Side-chain preferences of an antibody Fv against a sigma-70 region 2 domain

An arginine projects from a helix of the target, an RNA polymerase sigma-70 region 2 domain-containing protein from Thermomonosporaceae, and meets both chains of an antibody Fv. Its charged tip can pair with an acid, while its long stem offers a surface for nonpolar packing. All structures and binding effects described here are predicted by computation, and none is a laboratory measurement.

The target sequence is: MTLEPPPDRELWIRARDGDERAFGELFDRHSRTIYNYCFRRTADWSAAEDLTSVVFMETWRRRAKVRLSTDSLLPWLYGVAANVLNNHRRSLRAASWFGWDVAEVEPVTVRVCEDV

The starting Fv is: VH: EVQLQESGPSLVKPSQTLSLTCSVTGDSVTNQEWSWIRKFPGNKLEYMGYIDVPGDTGYHPSLKSRISITRDTSKNQYYLQLNSVTTEDTATYYCASLEQGVWGAGTTVTVSS VL: DIVLTQSPATLSVTPGDSVSLSCRASQSIRDFLHWYQQKSHESPRLLIKYATTRMSGIPSRFSGSGSGTDFTLSINSVETEDFGMYFCQQNMLLPYTFGGGTKLEIK

Modelled complex:
């Protein structure tokens, strides 16, 4: 018997039905990947952490509208991250958010020096 | 389940372009971030660059002027192109998904006249 | 670039011994440190990701600890299949970097 973690699609079906533990597992799997994507584009670890949180909050909020075309949530998460990052840049310049129907989100707060 | 296999020439002449292919099975090439890593004689490893799920790339600064990573969704492959090679580019080249911890078997490329 | 320094370079042990392998980063990499095993002519095998998370299928005798700059891979009761090279890798800052490796060999 092989003990394998469930695929993203299985966890996502449960998360769509409100299973916060299943969503938490998806967060644990992918949050660092999304962080690296955001960090590569901001060079700011505090902004990257904040943007990552926004990505997952928006994914949870919009979960009823998301259907996975593959066994992975990553393509959706990257799409959200790209939009959140673009809104972050525009927010710094023009104080506005842009996205795939994302509700208004507060500008990313740069965290002051912490043990990291 | 996810498997990666490198293919390409084992010998390339100086000043030419090294082109390698990574064939991906068990997942779509658009579902994960994919990387190229090389191991030099003497066993030193160097991260060369990535192509992420949206298709954006990032490259090692020392290679940025001559490296290109691309992908082809229809063939489920991604590619390394390294221009203007020298003997210092002799290495074993790996394709990998670092997040999943899956690496190809590696392909040794020698740059020699 | 973030330098990962592994020690010792070679560790000679008898099966059944418990060992610790060290990886030290030149600046904080938080928990963005990963441990691999590589045997001759094989692909690297990911053992531990993000300092402490053991990958599926990796025996429980392997464990990782540390954060920031100092990281440890522990192998409790080394088995004969554990001999080989071990290296660490960081993915916090580009360029991502690898340690020089520790060779675990039979005494």
């Amino acid at each position: 018997m092989t003990l394998e973690p469930p695929p993203d699609r299985e966890l996502w079906i449960r998360a769509r039905d409100g299973d916060e533990r299943a969503f938490g597992e998806l967060f644990d799997r992918h949050s660092r990947t999304i962080y690296n994507y955001c960090f590569r584009r901001t060079a700011d670890w505090s902004a990257a952490e904040d943007l990552t949180s926004v990505v997952f909050m928006e994914t949870w909020r919009r979960r009823a509208k998301v259907r996975l075309s593959t066994d992975s949530l990553l393509p959706w998460l990257y799409g959200v991250a790209a939009n959140v990052l673009n809104n972050h840049r525009r927010s710094l310049r023009a104080a506005s958010w842009f996205g795939w129907d994302v509700a208004e989100v507060e500008p990313v707060t740069v965290r002051v020096c912490e043990d990291v | 389940e996810v498997q990666l296999q490198e293919s390409g020439p084992s010998l390339v002449k100086p000043s030419q372009t090294l082109s390698l292919t990574c064939s991906v099975t068990g997942d779509s090439v658009t579902n994960q971030e994919w990387s190229w890593i090389r191991k030099f004689p003497g066993n030193k490893l160097e991260y060369m660059g990535y192509i992420d799920v949206p298709g954006d790339t990032g490259y090692h600064p020392s290679l940025k002027s001559r490296i290109s990573i691309t992908r082809d969704t229809s063939k489920n492959q991604y590619y390394l192109q390294l221009n203007s090679v020298t003997t210092e580019d002799t290495a074993t080249y790996y394709c990998a998904s670092l997040e999943q911890g899956v690496w190809g078997a590696g392909t040794t490329v020698t740059v020699s006249s | 670039d973030i330098v990962l320094t592994q020690s010792p370079a070679t560790l000679s042990v008898t099966p059944g011994d418990s060992v610790s392998l060290s990886c030290r980063a030149s600046q904080s990499i938080r928990d963005f440190l990963h441990w691999y095993q590589q045997k001759s002519h094989e692909s690297p095998r990911l053992l531990i990701k993000y300092a402490t998370t053991r990958m599926s299928g990796i025996p429980s005798r392997f464990s990782g600890s540390g954060s920031g700059t100092d990281f440890t891979l522990s192998i409790n009761s080394v088995e004969t299949e554990d001999f080989g090279m071990y290296f660490c890798q960081q993915n916090m800052l580009l360029p991502y970097t690898f340690g020089g490796g520790t060779k675990l060999e039979i005494k």

Numbering is sequential along each chain. Binder residues are marked heavy or light, and unmarked residues belong to the target. The arginine, R40, initially forms a salt bridge with heavy E33, hydrogen-bonds to light Y96, and rests against heavy Y50 and light L94. The heavy chain also reaches Y37, R41, P75 and Y78, while the light chain covers R32, Y35, N36 and F39. Each candidate is built on, and compared with, the best design so far, called the reference.

In simulations of the complex, the heavy N31->Y/Y50->D candidate binds about as favorably as the starting design. Tyrosine at heavy 31 lies against P75, as the asparagine does, and aspartate at heavy 50 replaces packing on R40 with a salt bridge. Heavy E33 gains R41 and Y78, but heavy D56 loses R41, so gains and losses may cancel. The reference is unchanged.

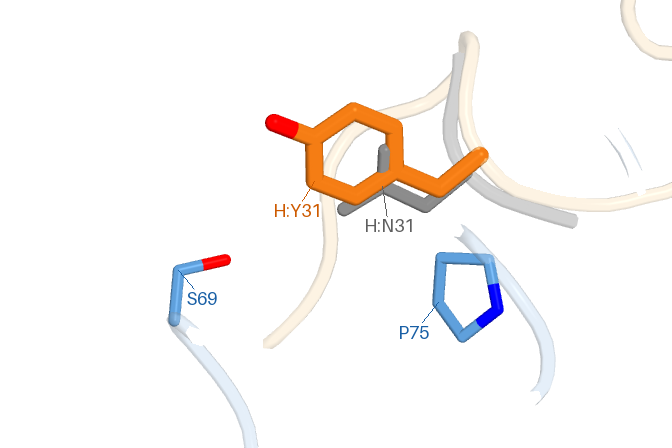
Heavy N31->Y near target S69 and P75, with the old binder laid onto the new pose, the old side chain in gray, the new in orange and target residues in blue. The close-ups each come from a single predicted structure, whose polar contacts are dashed; a bond that most other predictions lack is treated as absent in the text.

Light Y96->S leaves the predicted hold on the target much as it was, and is not retained. The short serine in CDR-L3 gives up the hydrogen bond to R40. The pose shifts, heavy Y50 leaves R40, and heavy E33 takes over from heavy D56 at R41. The tyrosine's hydrogen bond appears dispensable in this setting.

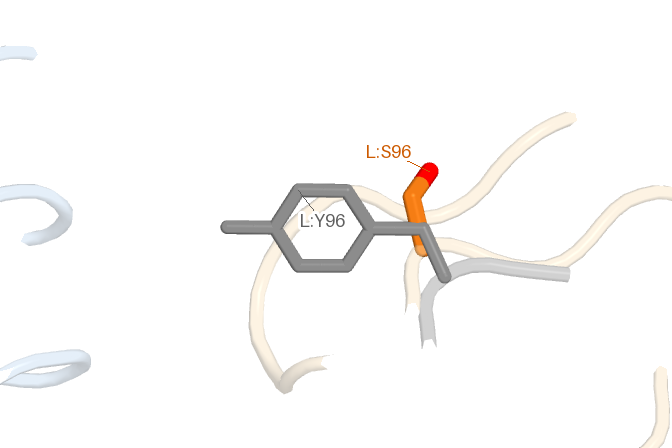
Light Y96->S, with the old binder laid onto the new pose and no target residue near enough to draw.

Under light Y50->W, the interface is predicted to become stronger. Both rings at this CDR-L2 position lie against R32, and the pose shifts without a change of partner. The broader indole plausibly covers more of the arginine and offers a better cation–π interaction. This candidate becomes the reference.

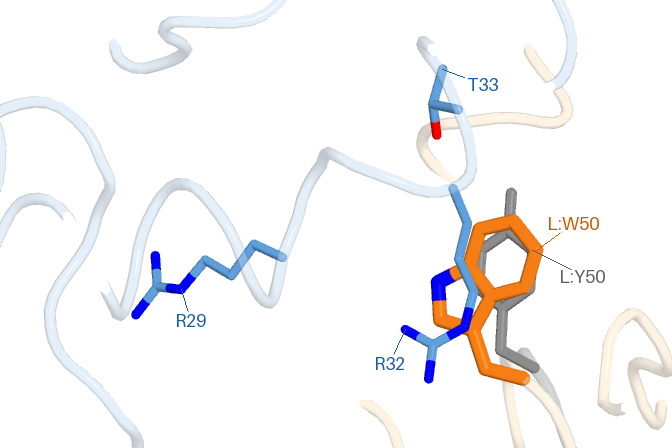
Light Y50->W beside target R29, R32 and T33, with the old binder laid onto the new pose.

The heavy Y50->L/G58->F candidate binds more favorably than the reference in the modelled complex. Leucine preserves the packing against R40, and phenylalanine adds to it from a CDR-H2 position where glycine makes no lasting contact. The pose shifts again. Fuller enclosure of the arginine is a reasonable explanation, although neither substitution is tested alone. Both are carried forward.

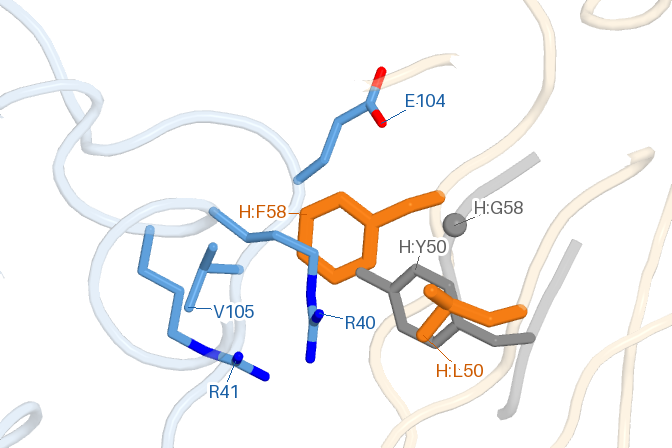
Heavy Y50->L/G58->F with target R40, R41, E104 and V105.

Heavy E33->W/light W50->K leaves the computed grip far looser, and is discarded. In the reference, heavy E33 pairs with R40 and touches Y78, while light W50 covers R32. The candidate cannot be placed reliably on the target, so its contacts are unknown. Replacing an arginine's acidic partner with a bulky ring could be costly, as could setting lysine beside another arginine.

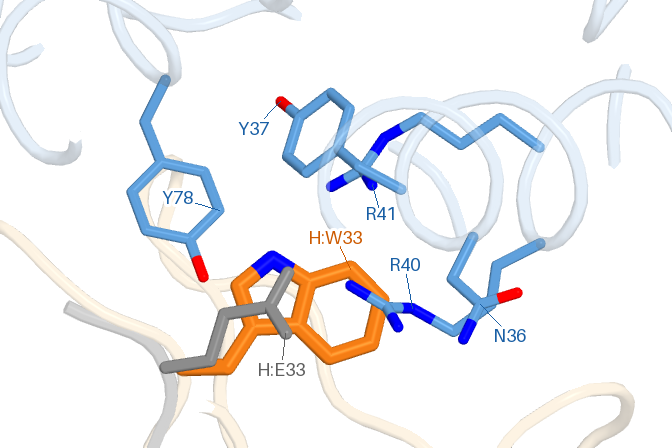
Heavy E33->W laid onto the earlier design's pose, among target N36, Y37, R40, R41 and Y78.

With heavy Q32->Y/P54->E, the interface is expected to strengthen. Glutamine at heavy 32, in CDR-H1, only grazes L74, P75 and Y78, whereas tyrosine settles against L74 and P75. Glutamate at heavy 54 exchanges the proline's contact with Y37 for packing on R41 and A82, without a salt bridge. Heavy V53 picks up Y37 and heavy D27 reaches T70, while heavy E99 loses its hydrogen bond to T33. Better coverage of a nonpolar patch and an acid near R41 may both contribute, and the pair enters the reference.

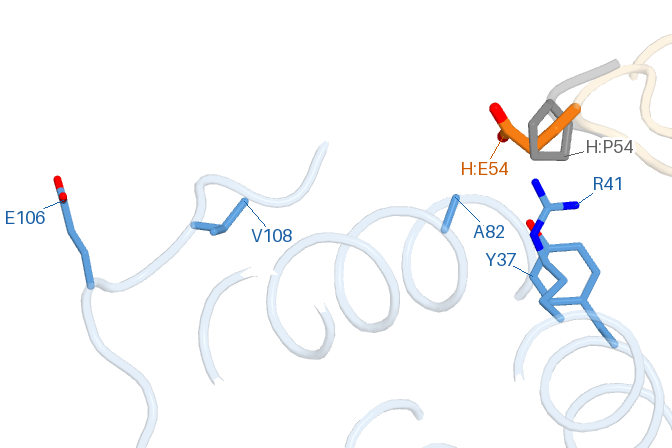
Heavy P54->E with target Y37, R41, A82, E106 and V108.

In simulation, the light F32->V candidate binds far less favorably than the reference. The CDR-L1 phenylalanine spans R32, Y35 and N36, but valine merely brushes N36. The pose shifts, and heavy D52 loses Y37. A small branched side chain seems unable to fill the space along this helix, and phenylalanine stays.

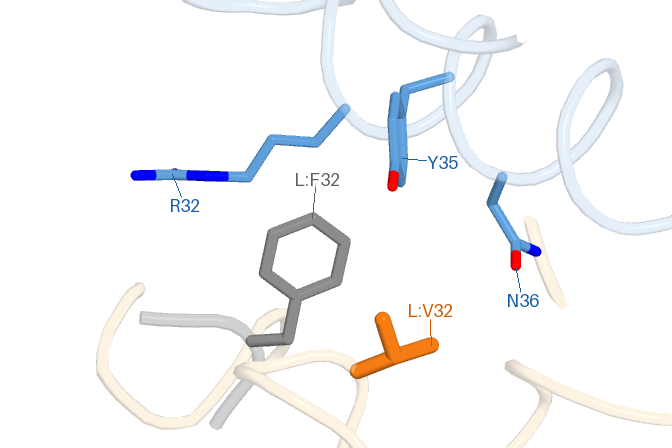
Light F32->V facing target R32, Y35 and N36.

Light T53->I/N91->Y leaves predicted binding essentially unchanged. Isoleucine at light 53 skims D28 and R32, where threonine has no steady partner. Light 91 keeps its backbone hydrogen bond to N36, which may explain why a very different side chain is tolerated. New contacts from heavy D56 to R41 and from light G57 to E4 bring no evident benefit, and neither substitution is kept.

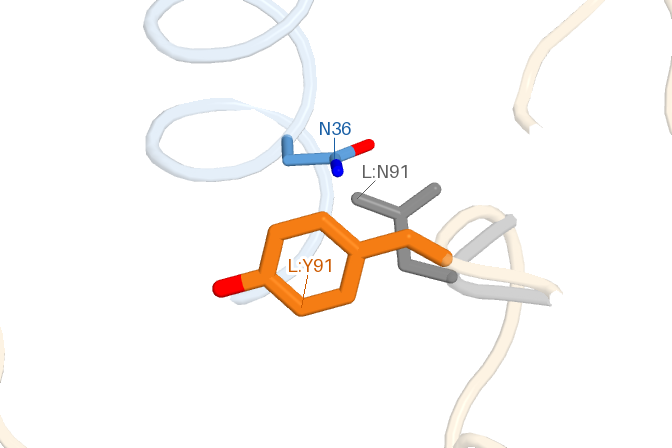
Light N91->Y beside target N36.

Under light F32->V/N91->Y, the modelled interface becomes far weaker. The backbone bond from light 91 to N36 persists, but valine again forfeits the ring's packing and only glances off R32. Heavy E99 gains L74 and a hydrogen bond to Y78 without making up the loss. Given the preceding two candidates, valine is the likely cause, and the reference stands.

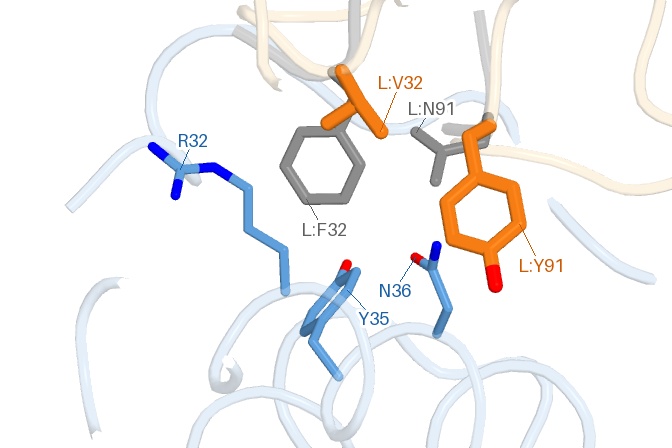
Light F32->V/N91->Y with target R32, Y35 and N36.

The heavy L50->P/E99->D candidate is computed to bind less favorably, and is set aside. Proline loses the leucine's contact with R40 and may disturb CDR-H2, since heavy D52 also leaves Y37 and heavy E54 leaves A82. In CDR-H3, aspartate keeps T33 and adds packing on L74 and a hydrogen bond to Y78. The losses apparently outweigh these gains, though the separate effects are unresolved.

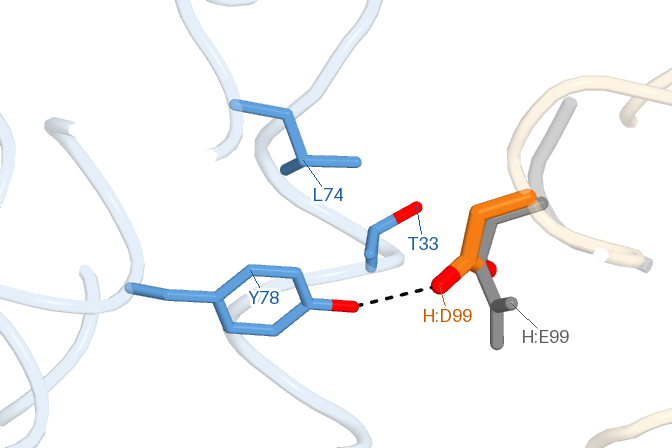
Heavy E99->D among target T33, L74 and Y78.

Heavy V53->L/F58->Y loosens the predicted hold and is not adopted. Leucine still lies against Y37 and Y78, tyrosine still meets R40, and light G57 gains a backbone hydrogen bond to E4. The contacts do not explain the decline, which may reflect a subtler mismatch of shape or polarity at either position.

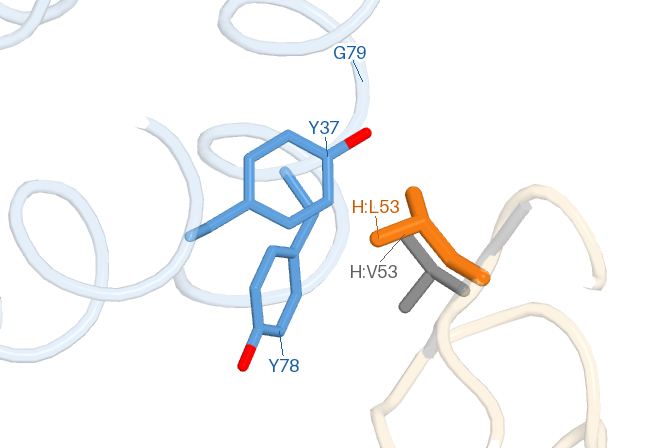
Heavy V53->L near target Y37, Y78 and G79.

With heavy E33->L/D52->S, the interface is expected to become far weaker. The original acids form salt bridges with R40 and R41, respectively, and also touch Y78 and Y37. The candidate takes a different pose, with leucine against F39, R40 and A43 and serine scarcely reaching the arginines. The acids probably help to orient the Fv, although their individual shares are unknown. Both remain in the reference.

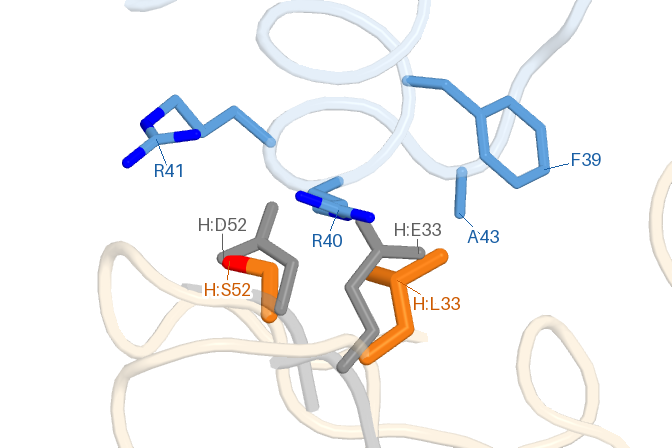
Heavy E33->L/D52->S with target F39, R40, R41 and A43, the old binder laid onto the new pose.

The light T53->I candidate binds about as favorably as the reference in simulation. Neither side chain makes a persistent contact with the target, which suggests that this CDR-L2 position is peripheral. Threonine is retained.

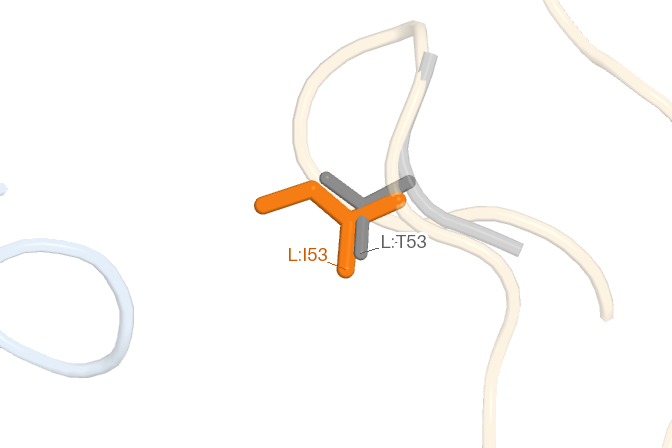
Light T53->I, with no target residue near enough to draw.

Heavy V53->N/light L94->R leaves the modelled hold looser. Asparagine maintains the valine's contacts with Y37 and Y78 and adds hydrogen bonds to Y37 and the Y78 backbone, while heavy E33 gains Y37. Arginine at light 94 loses the leucine's packing on R40, passing only lightly by it and by E114, D115 and V116. Charge repulsion, the cost of removing water from an amide, or both could outweigh the new bonds. The reference is kept.

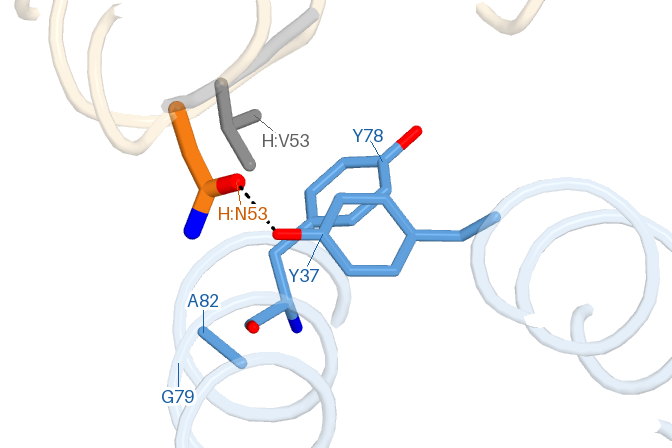
Heavy V53->N with target Y37, Y78, G79 and A82.

Under light F32->M/Y96->W, the interface is predicted to weaken, and neither substitution is carried forward. Methionine holds Y35 but loses R32 and N36. Tryptophan replaces the hydrogen bond to R40 with a marginal contact, and heavy L50 also loses that arginine. The result fits a preference for a ring at light 32, but crowding by tryptophan could contribute, even though the smaller serine is tolerated at light 96 in the starting design.

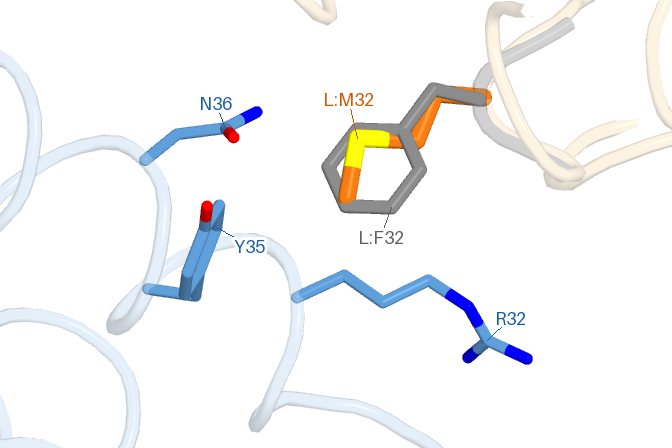
Light F32->M facing target R32, Y35 and N36.

The best design overall combines heavy Q32->Y/Y50->L/P54->E/G58->F with light Y50->W. It is predicted to bind far more favorably than the starting Fv, and its interface is modelled with confidence.

Its sequence is: VH: EVQLQESGPSLVKPSQTLSLTCSVTGDSVTNYEWSWIRKFPGNKLEYMGLIDVEGDTFYHPSLKSRISITRDTSKNQYYLQLNSVTTEDTATYYCASLEQGVWGAGTTVTVSS VL: DIVLTQSPATLSVTPGDSVSLSCRASQSIRDFLHWYQQKSHESPRLLIKWATTRMSGIPSRFSGSGSGTDFTLSINSVETEDFGMYFCQQNMLLPYTFGGGTKLEIK

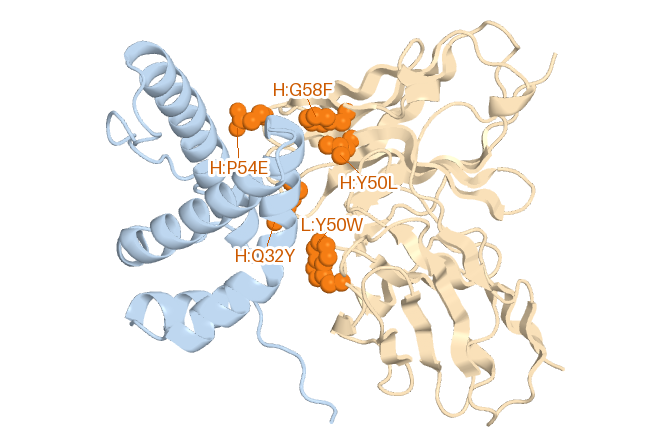
The whole final complex, with the target in pale blue, the binder in pale orange and side chains that differ from the start as orange spheres.

Against this target, the predictions favor a binder that offers the arginines both negative charge and close packing. R40 is served by an acid at heavy 33, with leucine at heavy 50, phenylalanine at heavy 58 and leucine at light 94 around it. R41 pairs with acids at heavy 52 and 56 and lies against glutamate at heavy 54. R32 takes an acid at light 31 and broad rings, tryptophan at light 50 and phenylalanine at light 32, and each of these rings is supported by a single substitution. Nearby, the favored design places tyrosine at heavy 32 over L74 and P75, and a compact valine at heavy 53 against Y37 and Y78. Light 53 and 91 appear tolerant of the changes tried.

The predictions argue most directly against shrinking light 32. With less certainty, because the substitutions come in pairs, they also disfavor removing the acids at heavy 33 and 52, placing positive charge at light 50 or 94, introducing proline at heavy 50, and making heavy 53 or 58 larger or more polar. Added hydrogen bonds are no assurance of better predicted binding when packing around the arginines is lost.